# Mutating a nanobody against a DUF4351 domain-containing protein

The target was a DUF4351 domain-containing protein from Halanaerobium saccharolyticum.

Target sequence: MREEGKLAGKKEGIREGFLDGRKEGKKEELIETIVRLTTKKLEINSLSPKLEEKLDNTELRTLKIIRDNLLTIESLEDLEEYLN

Starting nanobody, numbered sequentially rather than by an antibody scheme: QVQLVETGGGLVQAGGSLRLSCATSGFTVSTHIMGWYRQAPGKERELVASILVKGKPYYADSVKGRFTISRDNAKNTISLEMNSLKPDDTAVYYCNILTNDPDDPDNWGQGTQVTVSS

Structure prediction before any mutation:
Amino acid sequence: MREEGKLAGKKEGIREGFLDGRKEGKKEELIETIVRLTTKKLEINSLSPKLEEKLDNTELRTLKIIRDNLLTIESLEDLEEYLN
Amino acid sequence: QVQLVETGGGLVQAGGSLRLSCATSGFTVSTHIMGWYRQAPGKERELVASILVKGKPYYADSVKGRFTISRDNAKNTISLEMNSLKPDDTAVYYCNILTNDPDDPDNWGQGTQVTVSS
């Protein structure tokens, strides 16, 4: 009983770690895309470290919304409205 | 229990004007990025205007100078003033929160039909 529960917990932990890894990879790829497109559109070399930290702490669903609404982003202040 | 109800559509001659209204409930418009979208038959829904929390508007190139988005925080509404209407503006118009999932049908109201005759 305890041995089976311990094994089931280990399997669930490994599965959660794998899914988290895929989610982090998608998140990192999307952040890189947002940074590249935003900096190109705004004609700047890079985002500030503070703003990149905010993007790193932003969930994947919100990052997808930012990507889909890049046309409305005409300044860094506009981008920050999505990050709150 | 978020609700979005679009009104103000109708049939209008080219060159005419209409004012659309978006009555909202279940959230506060002043703390959300809001937008007006339109969908013509056989076309994808497109953003035509939006307004940021700080009040800065955005307009698609096709409507710039003719359409004005506004927000009334006391009434919890947003509006779209449409001037110099063209037949190409014919569509069903929808309001929404820009950060909503656009693929969730529950996030969209019924819209309001705008028909511009030549």

However plausible, the structures and binding outcomes described here were predicted, not measured.

## Round 1: I33N

I33N ranked far worse than the starting design, which remained the incumbent. In the binder's CDR1 loop, I33 had rested against target E81 and Y82; with asparagine there, the nanobody could not be placed reliably. A polar amide was probably a poor substitute for hydrocarbon beside the tyrosine ring.

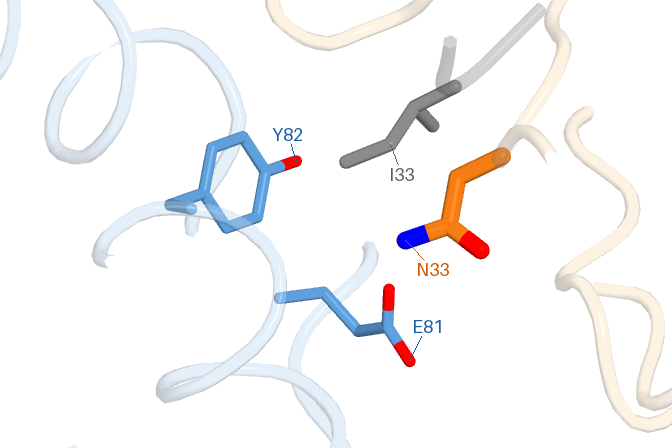
I33N beside target E81 and Y82, with the old side chain gray, the new one orange and target residues blue. Dashes in these pictures mark polar contacts in a single prediction; the text goes by what most predictions agree on, which may be fewer bonds.

## Round 2: K54R

K54R, in CDR2, ranked better and became the incumbent. The lysine had formed a salt bridge with target D78 and a backbone hydrogen bond to E81. Arginine kept these and added salt bridges to target E77 and E81. Its broad guanidinium group can engage neighboring carboxylates at once, which likely suited this acidic stretch of helix.

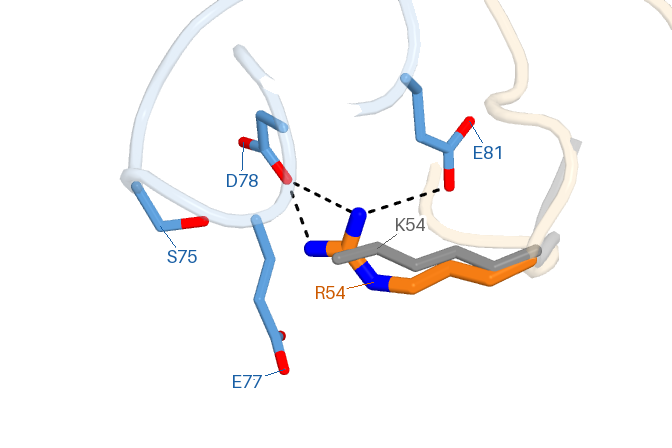
K54R with target S75, E77, D78 and E81.

## Round 3: L52N/K56E/Y58I

The CDR2 combination L52N/K56E/Y58I ranked far worse than the incumbent and yielded no trustworthy complex. Binder L52 had lain against target D78 and E81, binder K56 had paired with target E74 and D78, and binder Y58 had covered target L71 and T72. Glutamate may have been repelled by those acids, but its effect could not be separated from the other mutations.

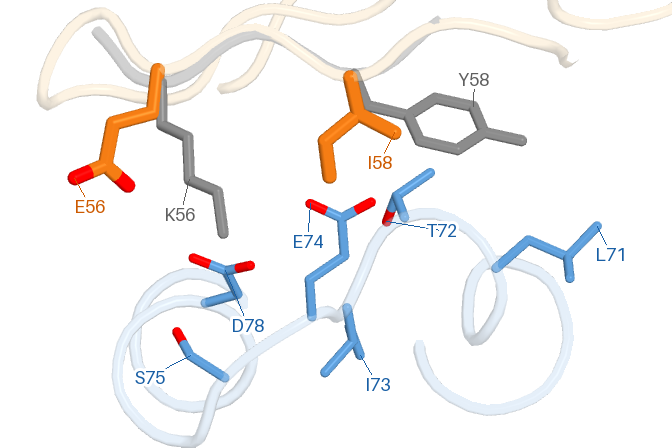
Y58I and K56E laid onto the earlier design's pose, near target L71, T72, E74 and D78.

## Round 4: L52F

With L52F, the design ranked far better, and the mutation was carried forward alongside K54R. Leucine had contacted target D78 and E81, whereas phenylalanine also reached T72 and Y82. The larger, flat ring seemed to fill space that leucine had left open.

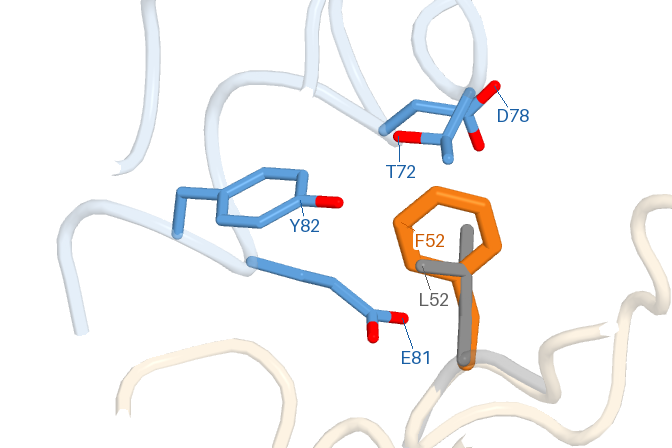
L52F among target T72, D78, E81 and Y82.

## Round 5: S50V/K56R/Y58F

S50V/K56R/Y58F ranked better, so all three mutations joined the incumbent. Binder R56 preserved the lysine's salt bridges to target E74 and D78, leaned against E74 and added a hydrogen bond to the backbone of target T72. Binder F58 covered target L71 and T72 as tyrosine had, while position 50 still only grazed T72. In CDR3, binder D101 gained a salt bridge to target R61. Arginine's extra contacts offered a plausible explanation, but no mutation was tested alone.

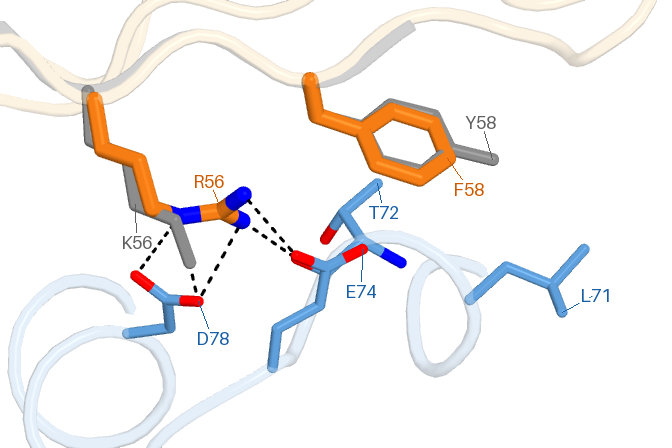
K56R and Y58F with target L71, T72, E74 and D78.

## Round 6: L98M

L98M, in CDR3, left the ranking about the same and was not kept. Both leucine and methionine merely brushed target I65, N69 and Y82, so exchanging these similar hydrophobic side chains apparently mattered little.

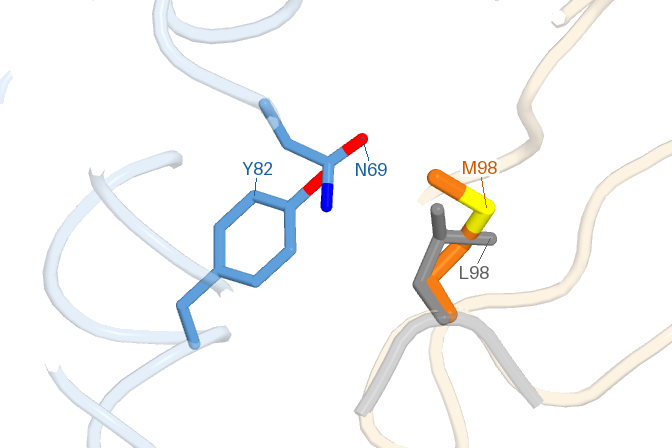
L98M near target N69 and Y82.

## Round 7: F52L/V53I/F58N

F52L/V53I/F58N ranked far worse, with no dependable placement on the target. It undid the favorable mutation of round 4 and replaced the ring over target L71 and T72 with a small polar group. It also enlarged binder V53, which had touched target E81 and made a backbone hydrogen bond to it. Losing both rings was a likely cause, though an unproven one.

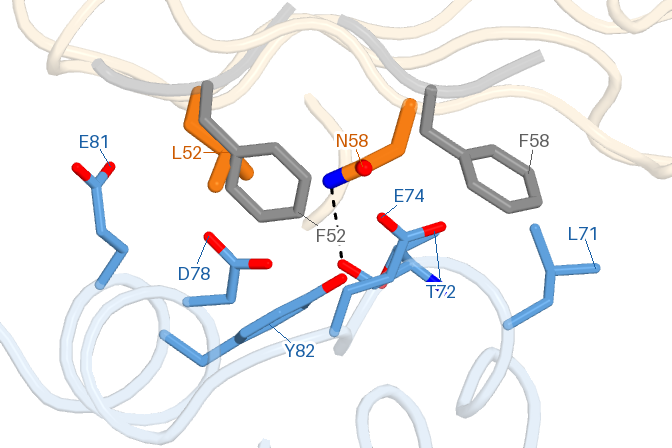
F52L and F58N with target L71, T72, E74, D78, E81 and Y82.

## Round 8: I33R/V53I/F58T

Together, I33R/V53I/F58T ranked far worse, and the binding geometry became uncertain. A long, charged side chain replaced the isoleucine beside target E81 and Y82, and threonine replaced the ring at target L71 and T72. Either could have spoiled the nonpolar fit, and the contribution of V53I remained unknown.

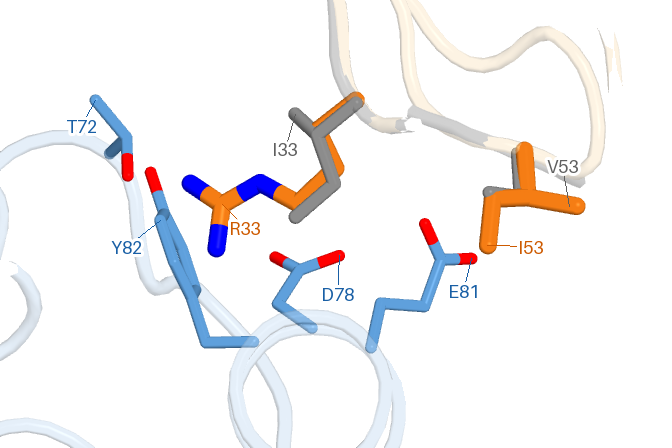
I33R and V53I laid onto the earlier design's pose, beside target T72, D78, E81 and Y82.

## Round 9: R56Y

On its own, R56Y ranked far worse. Tyrosine only skimmed target E74 and D78, giving up arginine's salt bridges and its hydrogen bond to the target T72 backbone. Elsewhere, binder F52 lost contact with target Y82, and binder D101 lost its bridge to target R61. This suggested that a positive side chain at position 56 helped seat the wider interface.

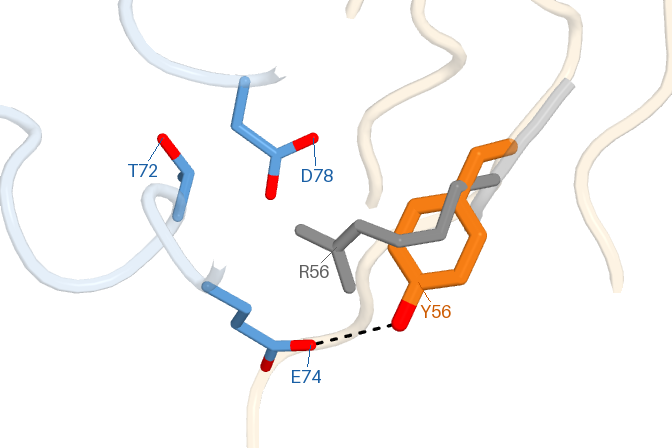
R56Y with target T72, E74 and D78.

## Round 10: F52L/F58Y/D101T

The variant carrying F52L/F58Y/D101T ranked far worse. Binder L52 retained target D78 and E81 but no longer reached T72 or Y82. Binder T101 made no lasting contact where aspartate had paired with target R61, while binder Y58 kept the same partners as phenylalanine. Round 4 made the leucine a reasonable suspect, although the missing salt bridge could also have contributed.

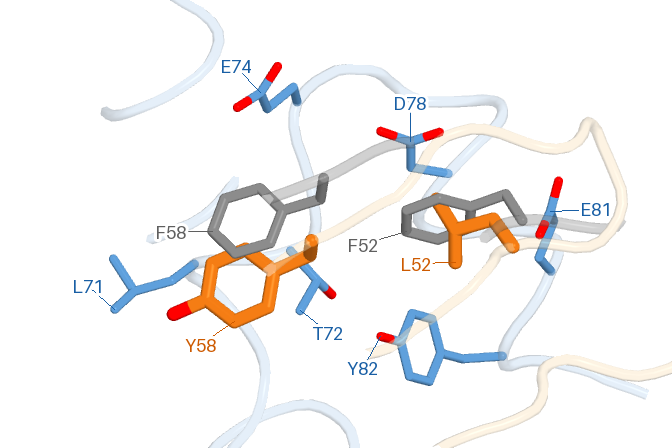
F52L and F58Y with target L71, T72, E74, D78, E81 and Y82.

## Round 11: L98R

L98R ranked worse than the incumbent. In place of leucine's faint contacts, arginine made a hydrogen bond to target N69. Binder F58 also gained contact with target E74, and binder T99 settled against target Y82. These gains did not explain the result. One possibility was that drawing a charged group partly out of water cost more than the hydrogen bond returned.

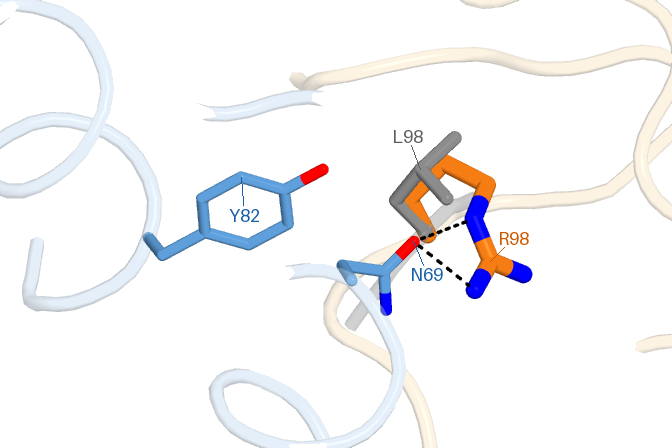
L98R near target N69 and Y82.

## Round 12: L98D/T99V/N100D

Changing CDR3 through L98D/T99V/N100D gave a design that ranked far worse and had no credible bound arrangement. In the incumbent, these residues had made only glancing contacts around target I65, N69 and Y82, which hardly accounted for so large a drop. Adding negative charge near an acidic site may have been unfavorable.

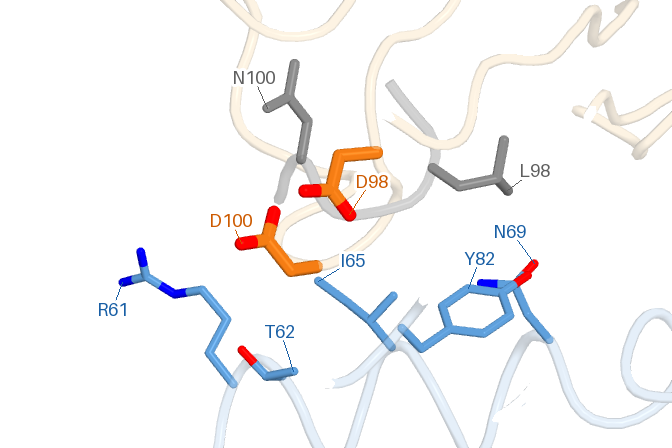
N100D and L98D laid onto the earlier design's pose, near target R61, T62, I65, N69 and Y82.

## Round 13: T99V

T99V alone ranked roughly level with the incumbent, which stayed in place. Threonine had lightly touched target I65 and Y82; valine sat more firmly against Y82, with no evident benefit. Its tolerance here pointed toward the aspartates, or the combination, as the trouble in round 12.

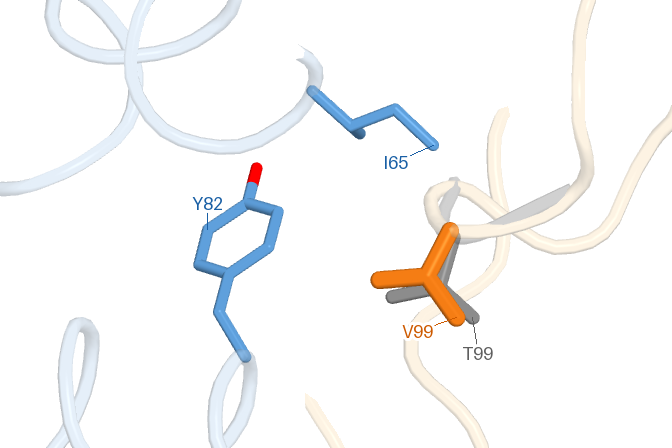
T99V beside target I65 and Y82.

## Round 14: V53P/R54K/F58Y

V53P/R54K/F58Y ranked worse. In the incumbent, binder R54 by now hydrogen-bonded to target S75 and formed salt bridges with D78 and E81, whereas lysine bridged only to target E77. Binder positions 53 and 54 still touched target E81, but both lost their backbone hydrogen bonds to it. Proline lacks a backbone NH and restricts loop shape, so it may have compounded the reversal of K54R. Contacts at position 58 were unchanged.

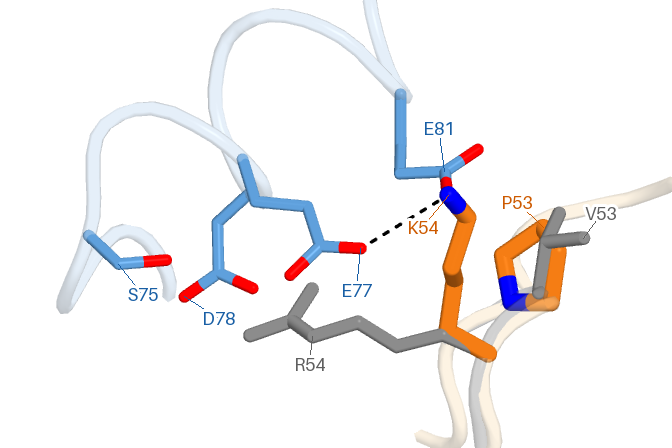
R54K and V53P with target S75, E77, D78 and E81.

## Round 15: F52N/R54K/F58D

With F52N/R54K/F58D, the nanobody ranked far worse and could not be positioned with confidence. Small polar side chains replaced both rings that had flanked target T72, and the arginine serving target D78 and E81 reverted to lysine. Lost packing and an added negative charge were both plausible causes.

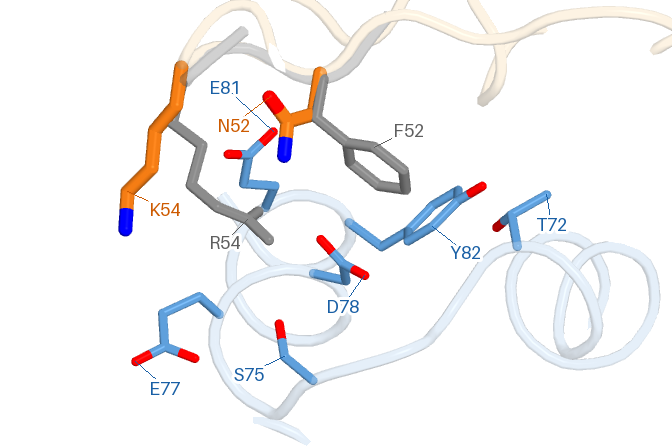
R54K and F52N laid onto the earlier design's pose, with target T72, S75, E77, D78, E81 and Y82.

## Round 16: I33Y

I33Y ranked far worse, and the nanobody adopted a different pose. Isoleucine had contacted target E81 and Y82, but tyrosine lay against target G25, E28, E29 and E32, hydrogen-bonding to E32. The ring was perhaps too bulky for the original site. Taken with round 1, this suggested that position 33 needed both moderate size and nonpolar character.

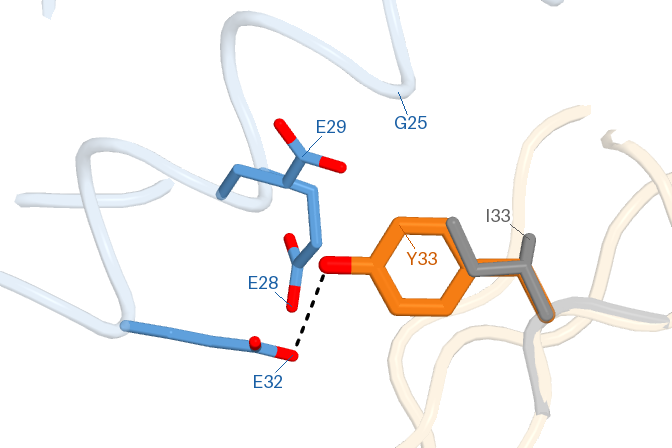
I33Y with the old binder laid onto the new pose, near target G25, E28, E29 and E32.

## The final design: S50V/L52F/K54R/K56R/Y58F

The incumbent established in round 5 was the best overall. It ranked far better than the start and had a confidently predicted interface, with every retained mutation in CDR2.

Final sequence: QVQLVETGGGLVQAGGSLRLSCATSGFTVSTHIMGWYRQAPGKERELVAVIFVRGRPFYADSVKGRFTISRDNAKNTISLEMNSLKPDDTAVYYCNILTNDPDDPDNWGQGTQVTVSS

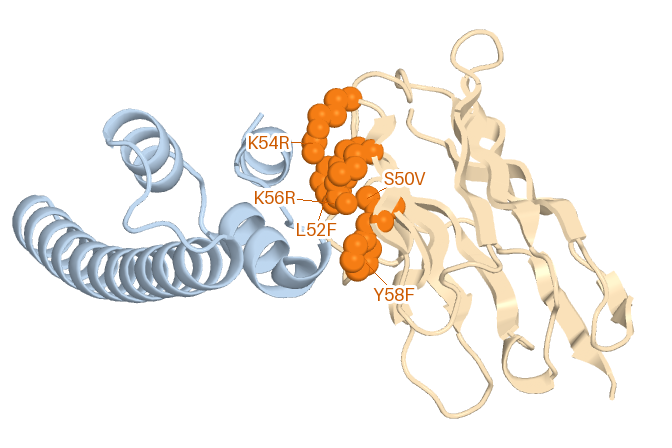
The whole final complex, with the target pale blue, the binder pale orange and side chains that differ from the start as orange spheres.

## What the predictions favored

The predictions favored a CDR2 that combined positive charge with aromatic packing. Arginines at binder positions 54 and 56 met the target's acidic E74, D78 and E81. Phenylalanine at 52 spanned target T72, D78, E81 and Y82 and gave the clearest single gain. At 58, either phenylalanine or tyrosine covered target L71 and T72; every nonaromatic replacement ranked far worse, though always alongside other mutations.

Around this core, the preferred design kept binder I33 against target E81 and Y82, backbone hydrogen bonds from binder positions 53 and 54 to target E81, and binder D101 opposite target R61. Conservative mutations at 98 and 99 made little difference.

The predictions argued against a small polar or bulky residue at 33, tyrosine in place of the charge at 56, and arginine at 98, despite its added contacts. Less directly, they also disfavored proline at 53 and extra acidic residues in CDR3.